Designing a minibinder for an AsnC/Lrp ligand binding domain protein

The target is a transcription regulator AsnC/Lrp ligand binding domain-containing protein, used here with this sequence: MVLQRRRRTLIKVYVLVVAEPGSDKKVAQALREMPEVTNVHEVMGPYDVVVEFQVETMQEVPPILTERIRTVDGIESTTSLVTLPD

The starting binder has 93 residues: SPERYPTYVIEGPDEKDGYIKITLIRLEPLKAILVIEAGGIRLVVEVDKPSPDVSVDEAMEIGFSKFRRAVKDMPEKLSVVERAYRVWKEARQ

The two are predicted to dock like this:
């Protein structure tokens, strides 16, 4: 029997960030410096920043949120979203 | 400076979950995310746009089509998706 690894599917996570007034650029820059983060988008509307990262398991998500992203000065709130598989 | 993209939010009442919120966020010219929030459920799909000029309505239809495929075997989530689609269509009138 030959075990062939299935194509590894990373779990993509989006975090919607509301920044304190005047802090959106500072927050975005701090998030871009994090090695865990694959993309940061500054957006218009009820959210200021959208963060993108990928993990191999869901167990990796809470530490990234609580110990990295939410420690950034100037974040008012976060909403995490795990993408549905294609 | 980074180019900013508009976010579109549609909200409506829902008999089952009280409230449904639908958010379309354009991240890049060809990429958006479509978010449904209902009760404690949050669903998100990536919307890969065929061109940067795709209308909001077309982006929504692409996103809802992806939702339906992703949750076709998940009755509770499919119910959320179909009710959210109705909320969006009714808000358009």
């Amino acid at each position: 029997m030959v075990l062939q690894r299935r194509r590894r599917t990373l779990i993509k996570v989006y975090v919607l960030v509301v920044a304190e007034p005047g802090s959106d650029k500072k927050v975005a820059q701090a998030l871009r410096e994090m090695p865990e983060v694959t993309n940061v988008h500054e957006v218009m509307g009820p959210y200021d920043v959208v963060v993108e990262f990928q993990v191999e398991t869901m167990q990796e998500v809470p530490p990234i949120l609580t110990e990295r992203i939410r420690t950034v000065d100037g974040i008012e709130s976060t909403t995490s979203l795990v993408t549905l598989p294609d | 400076s980074p180019e900013r993209y508009p976010t579109y939010v549609i909200e409506g009442p829902d008999e089952k979950d009280g409230y449904i919120k639908i958010t379309l966020i354009r991240l890049e010219p060809l990429k958006a995310i479509l978010v449904i929030e209902a009760g404690g459920i949050r669903l998100v799909v990536e919307v890969d746009k065929p061109s940067p000029d795709v209308s909001v309505d077309e982006a929504m239809e692409i996103g809802f089509s992806k939702f339906r495929r992703a949750v076709k075997d998940m009755p509770e989530k499919l119910s959320v998706v179909e009710r959210a689609y109705r909320v969006w269509k009714e808000a358009r009138q």

The site is a face of the target's sheet, where Tyr14, Leu16, Val50 and Leu81 lie alongside the polar Lys12, His41 and Glu52, together with loop residues 43 to 47 and 84 to 86. The binder meets it mainly with its own strands. All structures here are computed, so every effect on binding is a prediction, not a measurement.

Each design is made from and compared with the reference, the best design so far, initially the starting binder. Replacements are always in the binder and carry forward only when a design becomes the reference.

1. What happens with valine in place of Ile25, alanine in place of Glu37 and leucine in place of Glu46? Result: The design is predicted to bind far more weakly. On binder strand 4, Glu46 forms a salt bridge with target Lys12 and a hydrogen bond with target Tyr14, and leucine can make neither. The shorter Val25 also loses target Leu16, while Ala37 gives up only a marginal contact. The lost polar bonds are a plausible cause, though this design cannot separate the replacements.

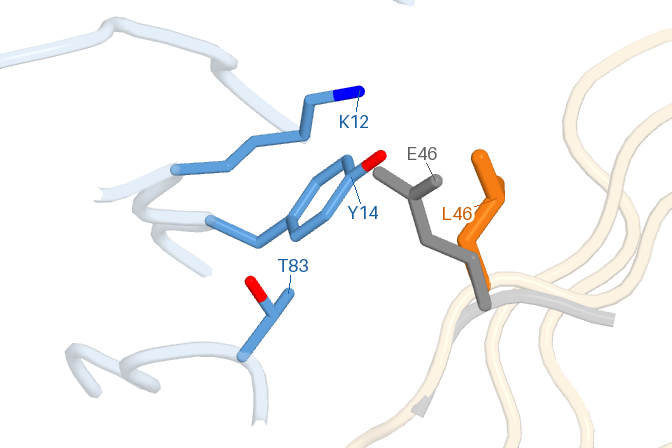
Leucine (orange) in place of Glu46 (gray), with target Lys12, Tyr14 and Thr83 (blue). Dashes in these pictures mark polar contacts in a single prediction; the description keeps to bonds found in a majority of the models.

2. How does tyrosine in place of Ile25 fare? Result: Predicted binding is weaker. From strand 2, isoleucine rests against target Leu16 and Val43; tyrosine keeps Leu16 but trades Val43 for Tyr47. Other contacts disappear, including binder Lys31's hydrogen bond to target Tyr14, suggesting that the bulky ring shifts the fit.

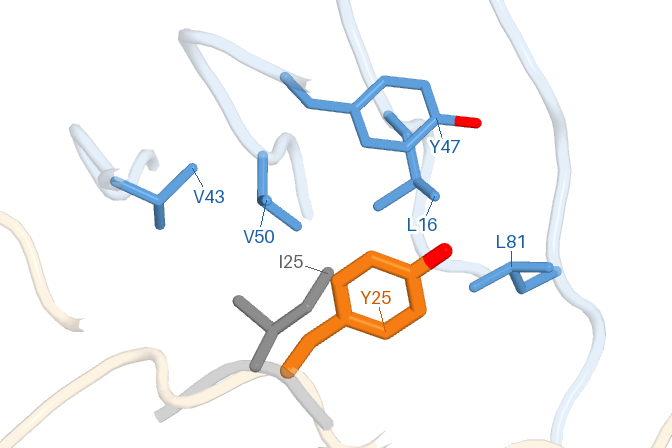
Tyrosine in place of Ile25, with target Leu16, Val43 and Tyr47.

3. What does arginine in place of Lys31 do? Result: Predicted binding is about the same, and the reference stays. Either side chain on strand 3 forms a salt bridge with target Glu52 and a hydrogen bond with target Tyr14, while lying near the target's positive Lys12. They appear to do the same job.

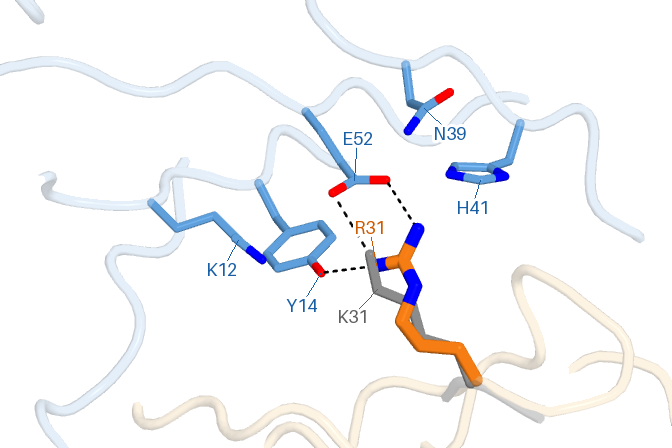
Arginine in place of Lys31, with target Lys12, Tyr14 and Glu52.

4. What follows from methionine in place of Pro6 and lysine in place of Ile25? Result: This design is predicted to bind far more weakly. Its position on the target is uncertain, so new contacts cannot be described. Loop residue Pro6 only grazes target Met44, whereas Ile25 lies against nonpolar target Leu16 and Val43, where burying a charge is probably costly.

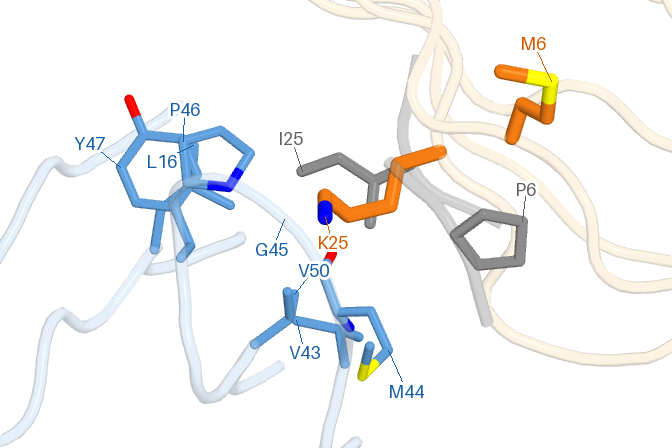
Lysine in place of Ile25 and methionine in place of Pro6, with target Leu16, Val43 and Met44.

5. What about asparagine in place of Arg42? Result: Predicted binding hardly changes, and arginine stays. On strand 4, arginine touches target Thr79 and Leu81, while the shorter asparagine reaches only Leu81. The contact with target Thr79 seems to add little.

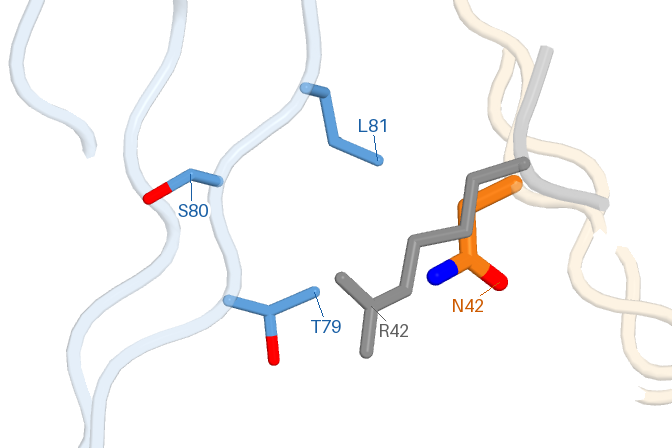
Asparagine in place of Arg42, with target Thr79, Ser80 and Leu81.

6. How do phenylalanine in place of Ile25 and valine in place of Leu27 fare? Result: The design is predicted to bind more weakly. On strand 2, Val27 preserves leucine's contacts with target Tyr14, His41 and Val50. Phe25 keeps target Leu16 but leaves Val43 for Val50 and Leu81. The same contacts vanish elsewhere as in design 2, which points toward the ring without isolating it.

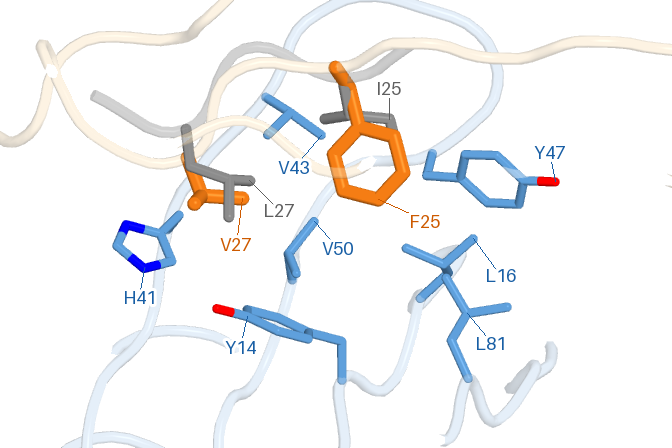
Valine in place of Leu27 and phenylalanine in place of Ile25, with target Tyr14, Leu16, His41 and Val50.

7. What happens with phenylalanine in place of Ile25, methionine in place of Arg26 and tyrosine in place of Leu27? Result: Weaker binding is predicted. Tyr27 forms hydrogen bonds with target Tyr14 and Glu52, but binder Lys31 loses its bonds to both, so tyrosine may compete with it. Position 27 also loses target Val50 and its backbone bond to target His41. Phe25 exchanges target Val43 for Tyr47, and Met26 makes no lasting contact.

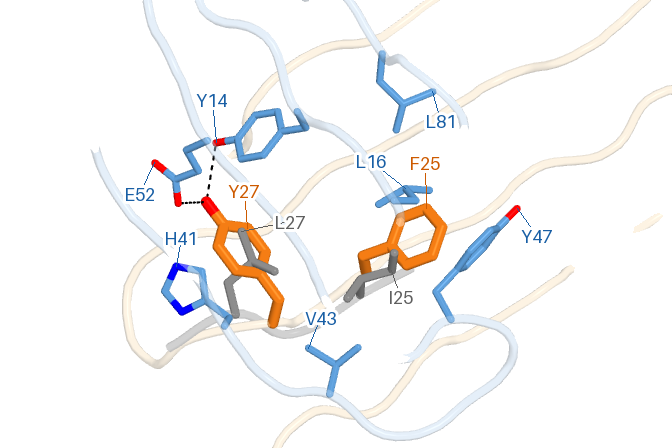
Tyrosine in place of Leu27 and phenylalanine in place of Ile25, with target Tyr14, His41, Tyr47 and Glu52.

8. What is the effect of leucine in place of Tyr5 and tryptophan in place of Pro6? Result: The design is predicted to bind about as tightly as the reference and is not kept. Both original loop residues only brush target Met44, and neither replacement settles against the target, so little seems to be lost or gained.

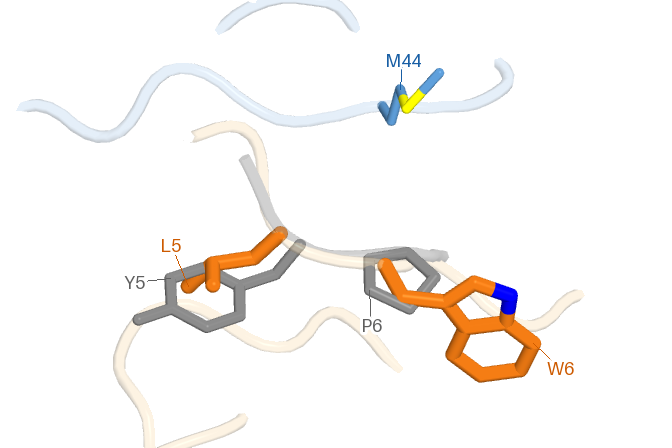
Leucine in place of Tyr5 and tryptophan in place of Pro6, with target Met44.

9. What does phenylalanine in place of Glu46 do? Result: The binder is predicted to bind more weakly. The ring lies against target Tyr14 but cannot reproduce glutamate's hydrogen bond to it or the salt bridge with target Lys12. Binder Lys31 loses its bond to that tyrosine too. Aromatic packing apparently falls short of replacing this polar network.

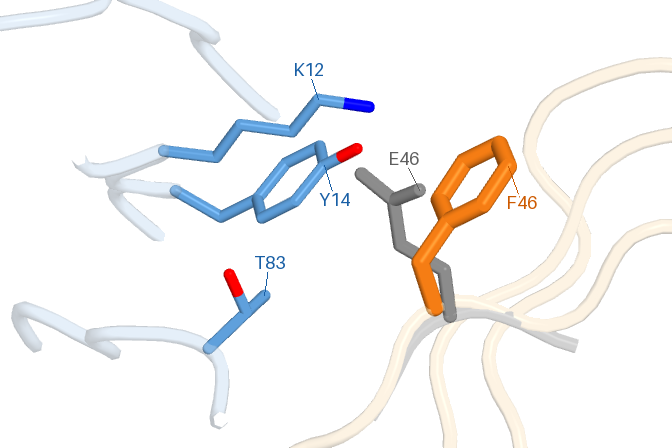
Phenylalanine in place of Glu46, with target Lys12, Tyr14 and Thr83.

10. What about asparagine in place of Glu28 and arginine in place of Ile33? Result: Predicted binding is far weaker, with no reliable bound arrangement. In the reference, Glu28 leans on target His41, and Ile33, on strand 3, on target Tyr14. A long, charged arginine may fit poorly there, but either replacement could contribute.

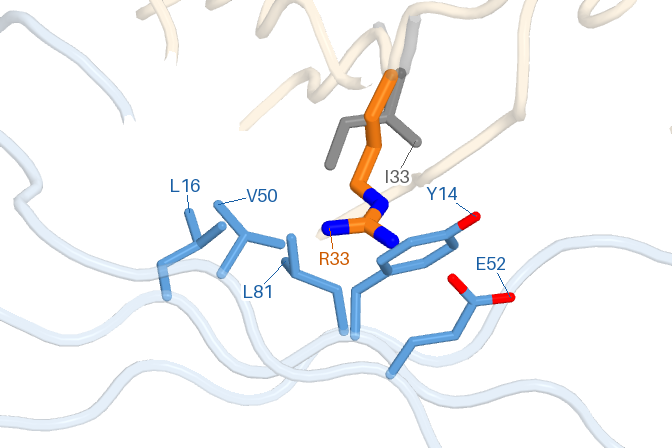
Arginine in place of Ile33, overlaid on the reference's pose, with target Tyr14, Leu16 and Val50.

11. How does isoleucine in place of Val44 fare? Result: Predicted binding is essentially unchanged, so valine stays. This strand 4 position keeps its packing against target Leu81 and Thr83 and its backbone hydrogen bond with target Leu84. Isoleucine also reaches target Tyr14, but binder Ile25 loses target Leu16, perhaps cancelling the gain.

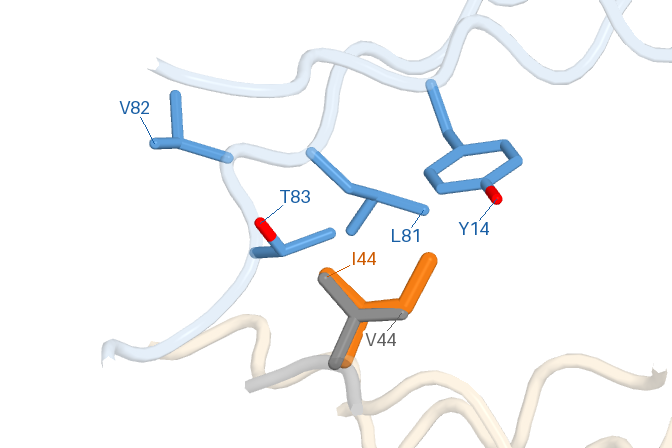
Isoleucine in place of Val44, with target Tyr14, Leu81 and Thr83.

12. What follows from lysine in place of Arg4? Result: The design is predicted to bind more tightly and becomes the reference. In this loop, arginine rests only on target Met44. Lysine keeps that contact, touches target Glu42 and forms a salt bridge with target Asp24. Both side chains are positive, so the gain probably reflects better placement of the charge.

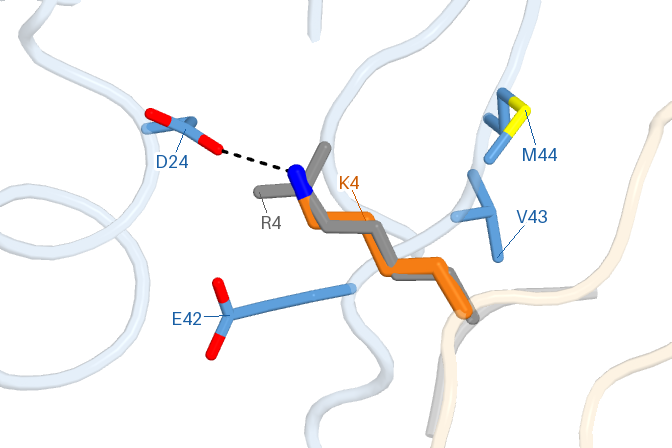
Lysine in place of Arg4, with target Asp24, Glu42 and Met44.

13. What does leucine in place of Glu46 do on its own? Result: Far weaker binding is predicted. The salt bridge to target Lys12 goes, as do the hydrogen bonds from binder positions 46 and 31 to target Tyr14. Leucine offers only glancing contact in return. This replacement could therefore explain much of the loss in design 1.

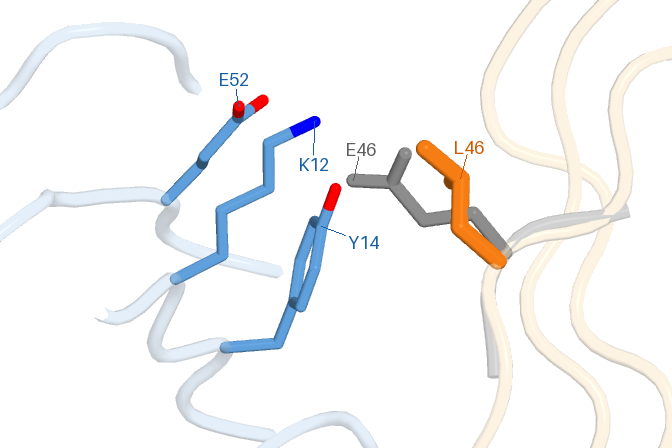
Leucine in place of Glu46, with target Lys12, Tyr14 and Glu52.

14. What happens with valine in place of Leu27, glycine in place of Lys31 and tyrosine in place of Ile33? Result: This design is predicted to bind far more weakly and cannot be placed reliably on the target. All three original residues touch target Tyr14. Glycine cannot form the salt bridge to target Glu52, and tyrosine may crowd the sheet, but their separate effects are unknown.

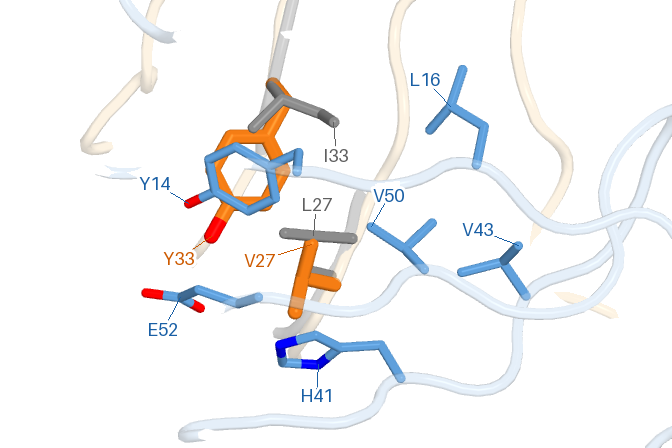
Valine in place of Leu27 and tyrosine in place of Ile33, overlaid on the reference's pose, with target Tyr14, His41 and Val50.

15. How does leucine in place of Val44 fare? Result: Tighter binding is predicted, making this the reference. Leucine retains valine's contacts and adds target Tyr14, although binder Val35 loses target Leu81. Isoleucine reaches that tyrosine too, without benefit, so the contact alone is no explanation. Leucine branches farther from the backbone, which may suit the space better.

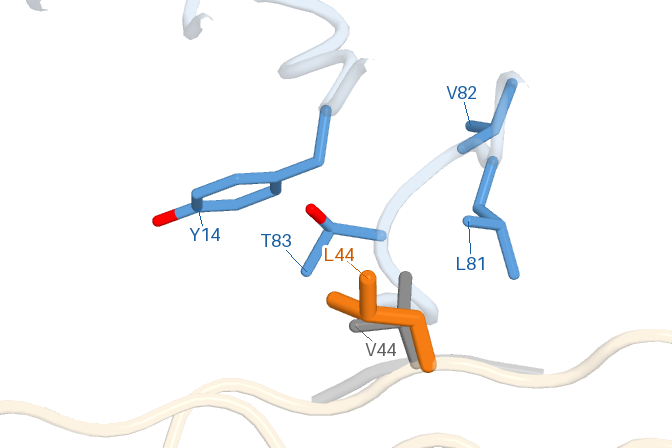
Leucine in place of Val44, with target Tyr14, Leu81 and Thr83.

16. What about glycine in place of Pro2, histidine in place of Thr23 and isoleucine in place of Val87? Result: The design is predicted to bind more tightly, and all three enter the reference. On strand 2, threonine scarcely reaches target Tyr47, whereas histidine's ring lies against target Pro46 and Tyr47. Binder Glu37 gains a hydrogen bond to that tyrosine, and binder Val35 meets target Leu16. Positions 2 and 87 make no steady contact, leaving His23 the likeliest, though unproven, contributor.

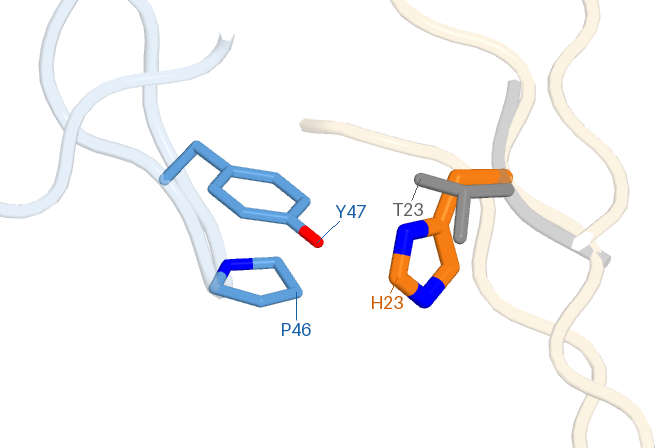
Histidine in place of Thr23, with target Pro46 and Tyr47.

17. What is the effect of threonine in place of Lys4 and phenylalanine in place of Leu27? Result: Predicted binding is weaker. Short, neutral threonine keeps target Met44 but loses the salt bridge to target Asp24. Phe27 trades target Tyr14 and Val50 for Val43 and loses the backbone bond to target His41. Binder Tyr5 also loses a backbone bond to target Met44. Either replacement could be responsible.

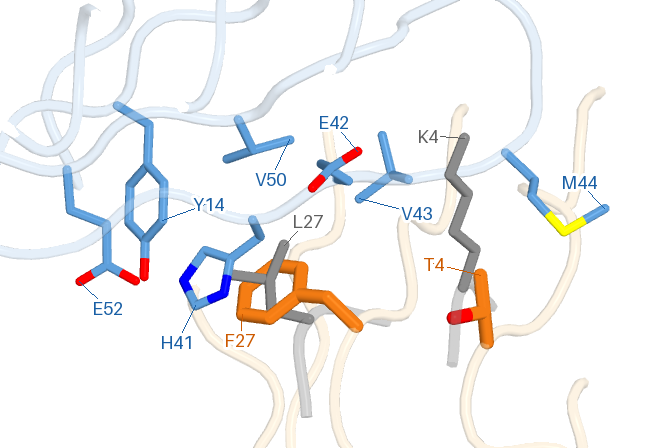
Phenylalanine in place of Leu27 and threonine in place of Lys4, with target Tyr14, His41, Val43 and Met44.

18. What follows from leucine in place of Glu37 and methionine in place of Phe67? Result: The design is predicted to bind more tightly and becomes the reference. The direct contacts do not explain why: Leu37, on strand 3, gives up the hydrogen bond to target Tyr47, and Met67, on helix 1, has less contact with target Leu84. However, binder His23 now forms a hydrogen bond with target Tyr47 and binder Ile25 packs against it, so the benefit may be indirect.

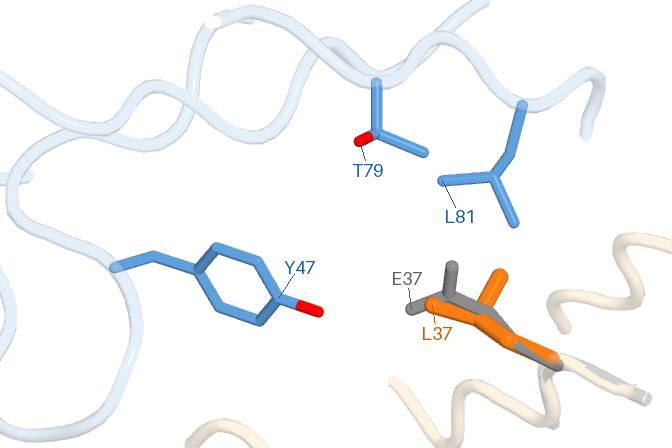
Leucine in place of Glu37, with target Tyr47, Thr79 and Leu81.

Design 18 is the best overall and is predicted to bind far more tightly than the starting binder. It carries the replacements Gly2, Lys4, His23, Leu37, Leu44, Met67 and Ile87.

Its sequence is: SGEKYPTYVIEGPDEKDGYIKIHLIRLEPLKAILVILAGGIRLLVEVDKPSPDVSVDEAMEIGFSKMRRAVKDMPEKLSVVERAYRIWKEARQ

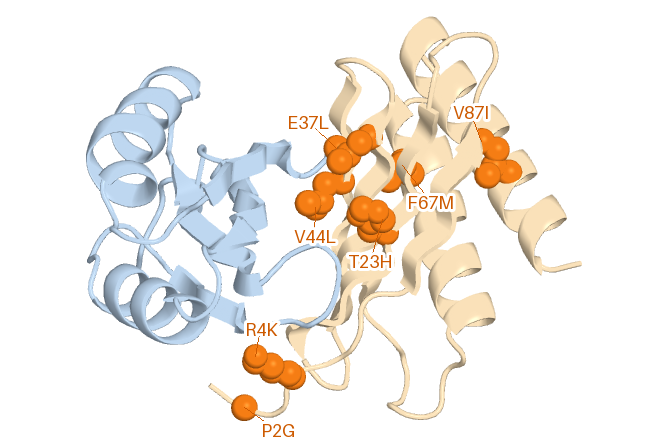
The final complex, with the target pale blue, the binder pale orange and side chains that differ from the start as orange spheres.

The predictions favor a binder that surrounds target Tyr14 with both polar bonds and nonpolar packing. Glutamate at binder position 46 pairs with target Lys12, lysine or arginine at 31 pairs with target Glu52, and both positions form hydrogen bonds with the tyrosine. Beside them, aliphatic binder residues Ile25, Leu27, Ile33 and Leu44 cover the site's nonpolar surface.

At the edges, the predictions favor lysine at binder position 4, reaching target Asp24, and probably histidine at 23, against target Pro46 and Tyr47. The best design also retains backbone hydrogen bonds to target Met44 and Leu84. Binder positions 5, 6 and 42 appear more tolerant of change.

The clearest thing to avoid is a nonpolar residue at binder position 46, followed by an aromatic ring at 25. Lysine at 25, rings at 27, glycine at 31 and bulky residues at 33 also accompany weaker predicted binding, though each appears only alongside other replacements.